Substitutions in a minibinder against ribosomal protein L7Ae

The target was ribosomal protein L7Ae from Pseudobutyrivibrio.

Target sequence: MAVDKGLNMISMAMKAGRLVSGEFACEQAIKDGVGELCIVATDASDNTKKSFSNSCEFYDVKYVEYGTKESLGHAIGKEYRASIVVCDENLSLSILDKILK

Starting binder sequence: QLEELYRRTPEVVERFREPRQELREILREFLERLKEMREAGASEEDLAANASRHEAFNAGSDVVLDEFRFQMRSLRRQIDEAEARQ

In silico complex, binder last:
Amino acid sequence: MAVDKGLNMISMAMKAGRLVSGEFACEQAIKDGVGELCIVATDASDNTKKSFSNSCEFYDVKYVEYGTKESLGHAIGKEYRASIVVCDENLSLSILDKILK
Amino acid sequence: QLEELYRRTPEVVERFREPRQELREILREFLERLKEMREAGASEEDLAANASRHEAFNAGSDVVLDEFRFQMRSLRRQIDEAEARQ
């Protein structure tokens, strides 16, 4: 029910086929150069956060922590997701605009 | 050779860092302009003109992004093949 414009934009990116989720798919998108924005749930484990943060820095992908595993999962039609990667530059900038105040 | 391929990966990332950053800056400017136009109550005609310019920029910028992705995927493929031979 929350009026969260960031999560709404994430839902739109998923419906448009411009988002991947899950640890393996996210790492591949980061390494292949198609990932533009990596979002890790704020309640993800420290190991998950460190792994994605390091990969994003190495491959020049924007990294942010936002939402929860539940809210990120729900936004993309899943139960829980610790990480997602947006694979579109315009959508990533629009999402960043909504989640960074 | 794996060592050389591993060294080339950060070189490709670094080569494309600045042009990709410039692209992101221009796209951000389009986003900010759209926000300003909406707050100012811009006409639908003005909004459509801005959207058309943004779409034209997107079409041109695909060349840089496609080249970056091609090189990163090519390196990843070569690394995977070399690792499989080990």

Every structure and binding effect described here was computed, so however reasonable they seem, they are predictions and not measurements.

The first mutant, V13A, was far less likely to bind, by the model, than the starting design, which served as the template. In the binder's first helix, V13 had packed against the target's Y59, and with alanine there the complex could not be placed with confidence. Losing two methyl groups probably left too little nonpolar surface to meet the tyrosine.

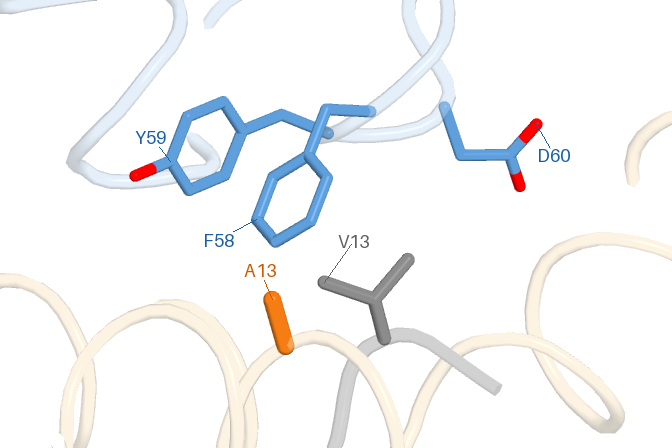
V13A near target F58, Y59 and D60, with the old side chain gray, the new one orange and target residues blue. Dashes in these pictures mark polar contacts in a single prediction; the text goes by what most predictions agree on, which may be fewer bonds.

R24F was predicted to be neutral. This first-helix arginine had formed a salt bridge with the target's D60 and rested against its E89, whereas phenylalanine lay against target E36 and E89. Either the salt bridge was dispensable or the ring's packing made up for it. The template stayed as it was.

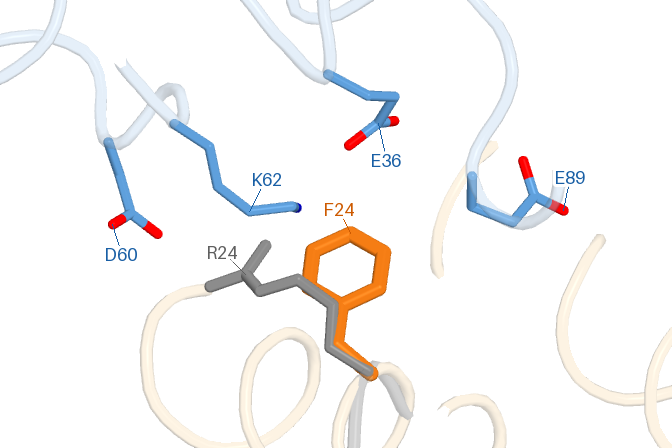
R24F with target E36, D60, K62 and E89.

Predicted binding was much weaker with R73N, in the binder's second helix. The arginine had packed against D32 in a target loop, and the mutant had no reliable pose. Asparagine is shorter and uncharged, so it may have lacked the reach or the charge to suit that aspartate.

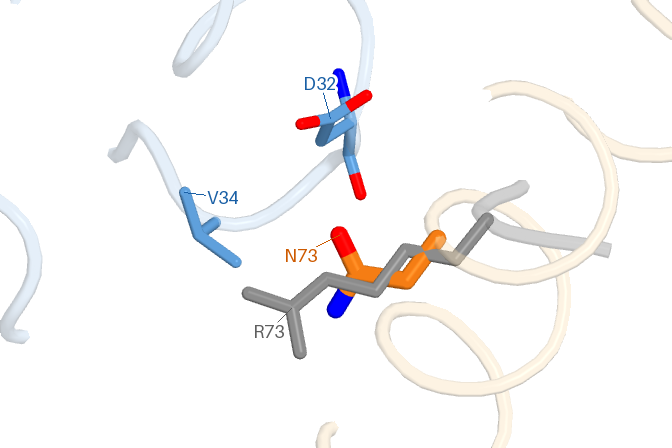
R73N with target D32 and V34.

R73E, at the same position, was predicted to be severely deleterious. Again the model could not settle on a complex. Glutamate would have brought negative charge near the target's D32, but since uncharged asparagine had also fared badly, loss of the arginine was the simpler explanation.

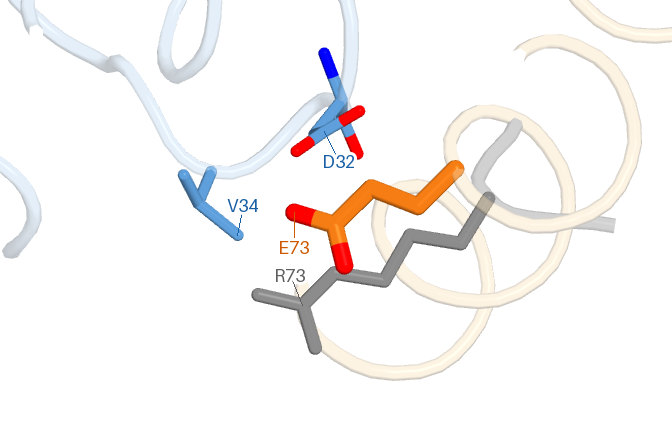
R73E laid onto the template's pose, with target D32 and V34.

K35R was predicted to be harmless, though no improvement, and was not kept. The first-helix lysine had both packed and paired with D97 on a target helix. Arginine preserved the salt bridge but came near the target's positively charged K101. Elsewhere, binder E32 no longer sat by the like-charged D97, and binder R69 lost a hydrogen bond to the backbone of target G33. Either long, basic side chain appeared to serve here.

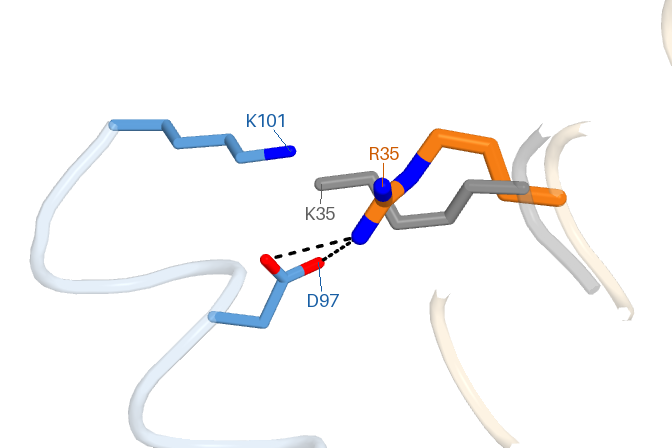
K35R with target D97 and K101.

The model rated N58T as much less likely to bind. The binder's N58, in the second helix, had hydrogen-bonded to the target's N90, while threonine made no lasting contact. Binder H54 lost its own bond to N90 as well, although binder R24 gained one to the backbone of target D60. Threonine's hydroxyl sits close to the main chain and probably could not reach as far as the amide had.

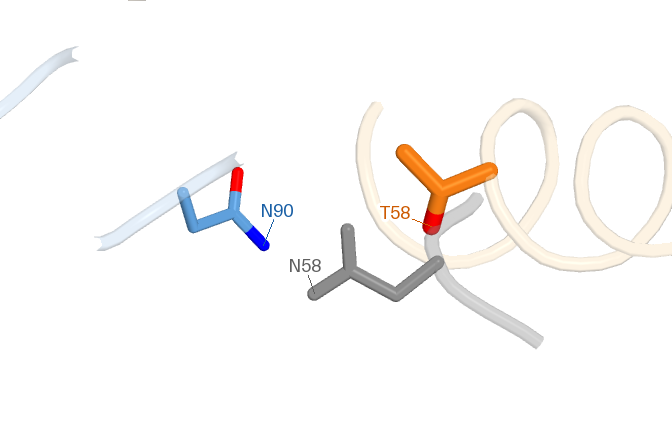
N58T with target N90.

V13Y was predicted to be very harmful. The valine's contact with target Y59 gave way to a complex with no dependable arrangement. Taken with the alanine mutant, this suggested a snug site, which a smaller side chain underfilled and a large aromatic one crowded.

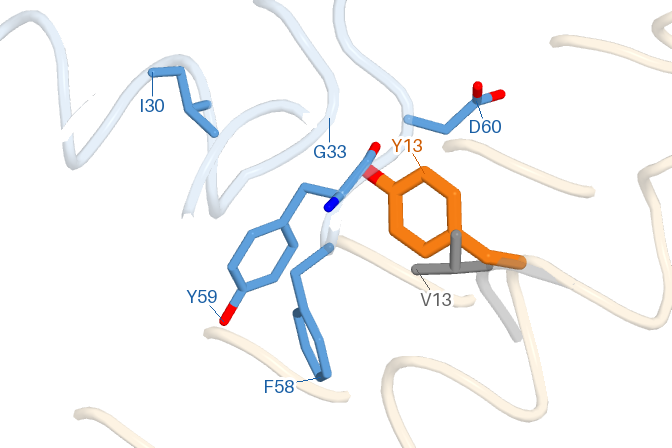
V13Y laid onto the template's pose, with target I30, G33, F58, Y59 and D60.

With K35V, predicted binding fell sharply. Valine made no consistent contact with the target, so the lysine's packing and salt bridge with D97 both disappeared. The close approach of binder E32 to D97 also ended, evidently without compensating. Since arginine had been tolerated, the position seemed to need length and positive charge.

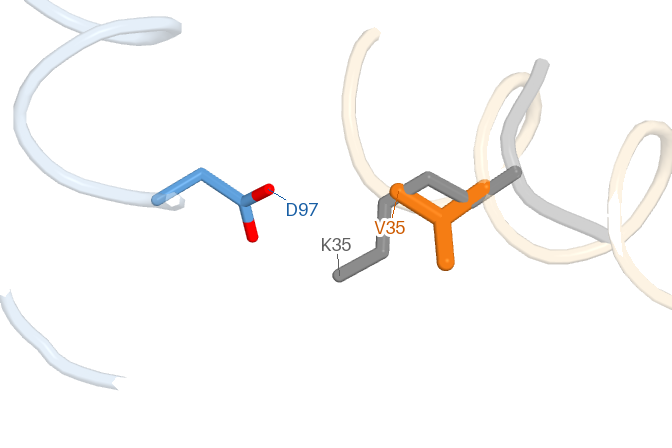
K35V with target D97.

D62Q was predicted to be beneficial. The binder's D62, in the second helix, had made no stable contact, but glutamine hydrogen-bonded to the target's E89, and binder T9 began to pack on target F58. An amide can donate a hydrogen bond to a carboxylate, which a charged aspartate cannot, and removing a negative charge near an acidic surface may also have helped. This mutant became the template.

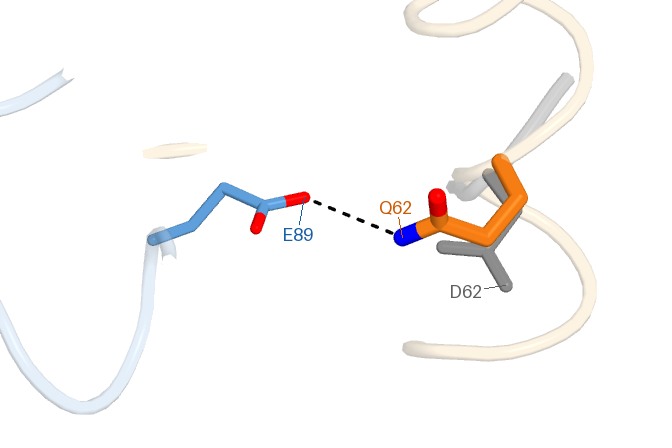
D62Q with target E89.

L65I left predicted binding essentially unchanged and was not adopted. At this second-helix position, leucine and isoleucine both lay against the target's E89. Other contacts shifted: binder R20, for example, traded a backbone hydrogen bond at target D60 for a salt bridge with target E36, and binder T9 left target F58. The branching of this nonpolar side chain seemed to matter little.

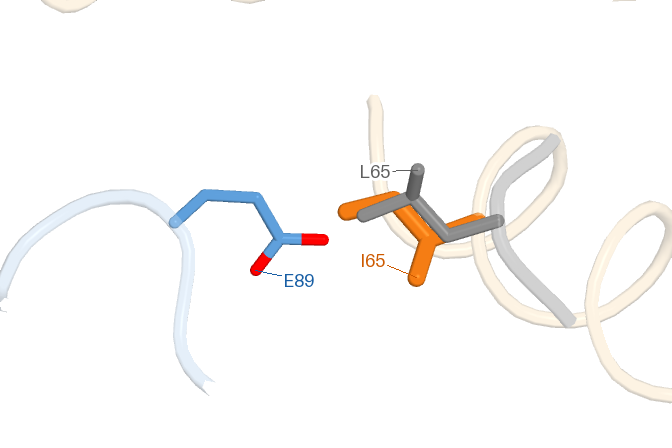
L65I with target E89.

M72G was predicted to be strongly deleterious. From the second helix, the methionine had lain across the target's D32, G33 and Y59, and without it no convincing pose emerged. Glycine offers no side chain to cover that surface and also tends to destabilize helices, so both effects may have contributed.

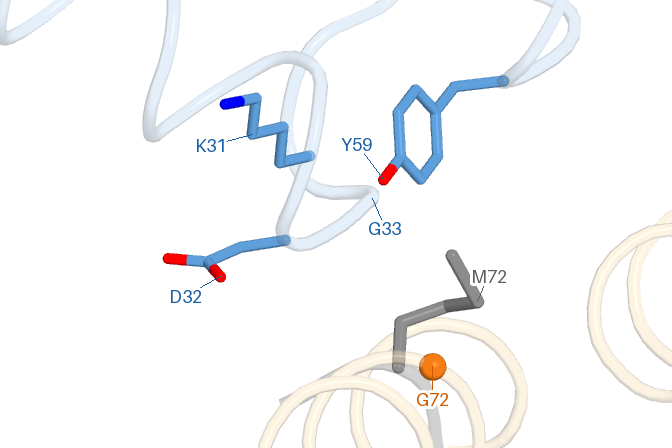
M72G with target K31, D32, G33 and Y59.

R17N made the binder far less likely to bind, by the model. The first-helix arginine had packed against target D60 and formed a salt bridge with it, whereas asparagine only grazed it. Binder R20 also lost its hydrogen bond to the D60 backbone, and binder R69 its salt bridge with target E36. The substitution removed length and charge together, so this mutant alone could not show which mattered.

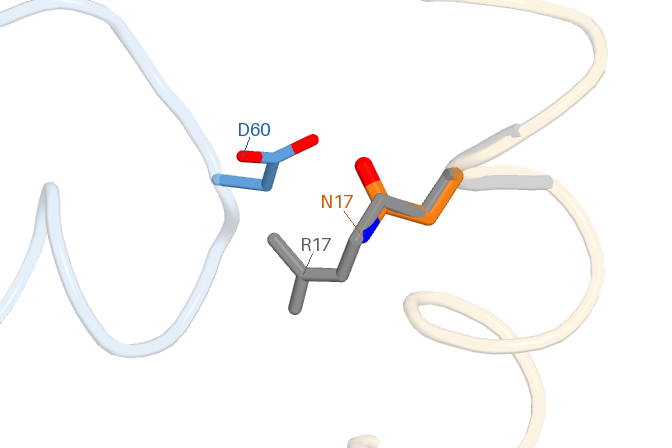
R17N with target D60.

For M72R, predicted binding was far weaker. Arginine still packed on target D32 and Y59 and added hydrogen bonds to the backbone of target I30 and K31, but it lost the methionine's contact with G33. One possibility was that burying a charged group cost more than the new bonds returned. Together with the glycine mutant, this pointed to a need for nonpolar bulk.

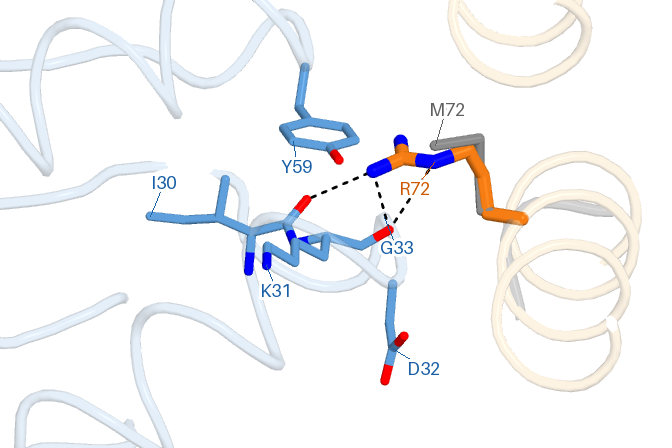
M72R with target I30, K31, D32, G33 and Y59.

R73Y was predicted to be highly harmful. Tyrosine scarcely reached the target's D32, on which the arginine had packed. Binder R69 also stopped packing on target G33, while binder R20 and R24 rearranged their polar contacts around target E36 and D60. An amide, an acid and an aromatic ring had now all fared badly here, suggesting that arginine's flexible reach and positive charge suited this loop.

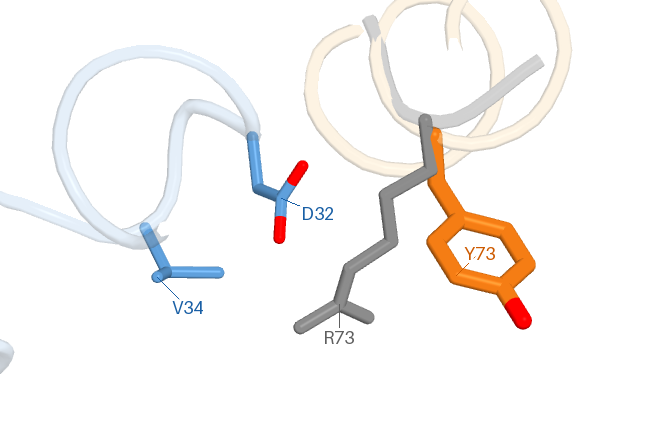
R73Y with target D32 and V34.

Predicted binding was stronger with P10K. The first-helix proline had packed against the target's F58, and lysine kept that contact while adding a hydrogen bond to the F58 backbone. Binder Y6 also came to rest on F58, although binder L31 lost its contact with target D97 and binder R69 its salt bridge with target E36. The gain could have come from the new contacts or from removing proline, which lacks the backbone NH that a regular helix uses. This mutant, carrying D62Q + P10K, became the template.

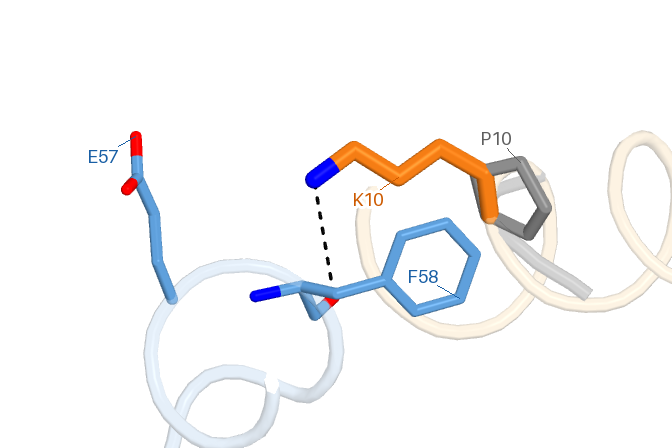
P10K with target E57 and F58.

R17M was predicted to be neutral, and the template was retained. Methionine kept the packing against target D60 but could not form the arginine's salt bridge, and binder R69 lost one with target E89. Set beside the short asparagine, this result implied that a side chain long enough to lie against D60 mattered more than its charge.

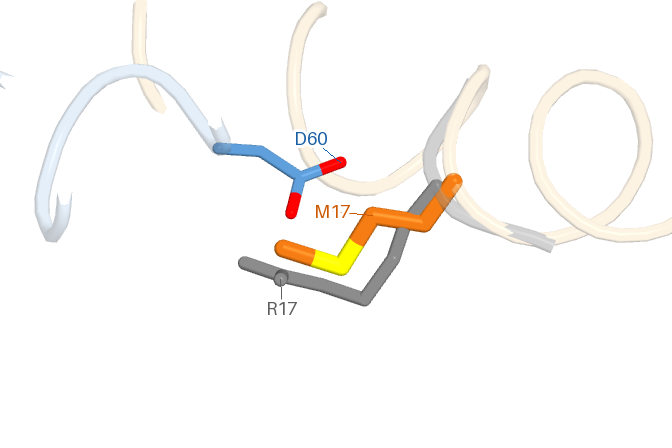
R17M with target D60.

The T9W mutant was much less likely to bind, by the model. In the template, this first-helix threonine nestled against the target's F58 and Y59, but with tryptophan the binder found no trustworthy placement. The large indole ring probably did not fit where a small side chain had let the helix approach closely.

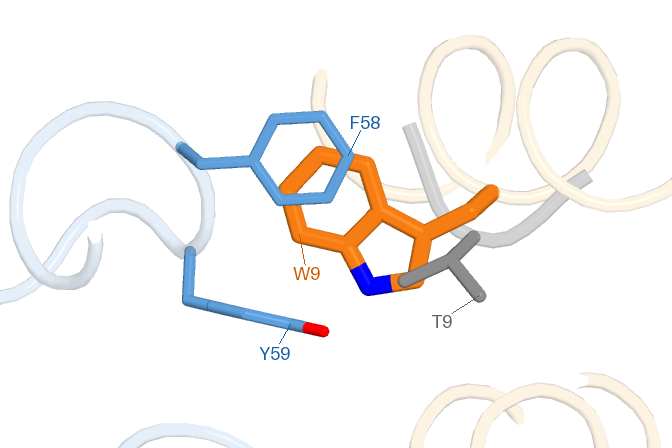
T9W with target F58 and Y59.

K10S made no appreciable difference to predicted binding, so lysine stayed. Serine still packed on the target's F58 but lacked the hydrogen bond to its backbone, while binder R76 gained a hydrogen bond to target Q28. Because two such different residues performed alike, the earlier gain at this position may have owed more to removing proline than to lysine itself.

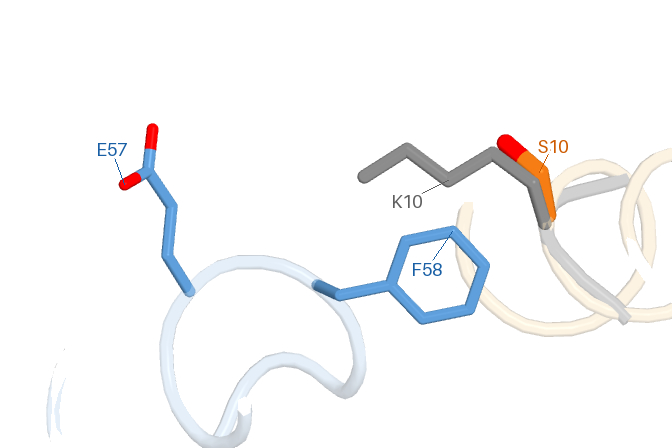
K10S with target E57 and F58.

H54Y was predicted to be deleterious. Tyrosine, like the second-helix histidine it replaced, hydrogen-bonded to the target's N90, but binder N58 lost its bond to that residue. Binder R69 gained a salt bridge with target E36 and a bond to the target's G33 backbone, and binder E32 moved away from target D97, yet the balance was unfavorable. As with N58T, the result suggested that N90 was best held by both partners at once.

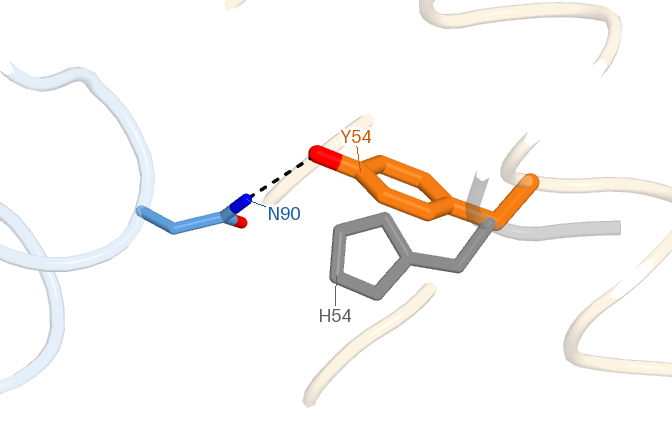
H54Y with target N90.

The best design overall therefore carried D62Q + P10K. Its predicted binding was much stronger than that of the starting design, and its interface was modelled with confidence. The hydrogen bond from binder Q62 to target E89 was not among its steady contacts, so that bond may not fully explain the benefit of D62Q.

Final binder sequence: QLEELYRRTKEVVERFREPRQELREILREFLERLKEMREAGASEEDLAANASRHEAFNAGSQVVLDEFRFQMRSLRRQIDEAEARQ

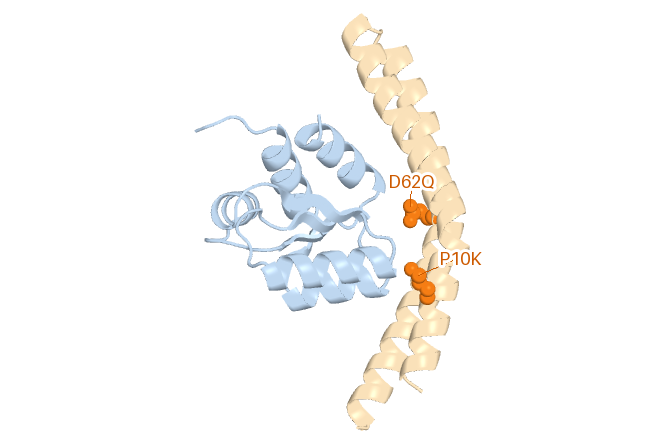
The whole final complex, with the target pale blue, the binder pale orange and the side chains that differ from the start as orange spheres.

For this target, the predictions favored a close fit around its F58 and Y59: a small threonine at binder position 9, valine at 13, and methionine at 72, which also covered the target's D32 and G33. Along the target's acidic residues, they favored long side chains, with arginine at binder position 73 for D32, lysine or arginine at 35 for D97, and arginine or methionine at 17 for D60. The target's N90 was best served by histidine at 54 and asparagine at 58 together. Glutamine was preferred to aspartate at 62, and lysine, or about equally serine, to proline at 10, while positions 24 and 65 tolerated the substitutions tried. The predictions argued against large rings at 9, 13 and 54, shortened side chains at 13, 17, 35, 58 and 72, arginine at 72, and giving up the arginine at 73.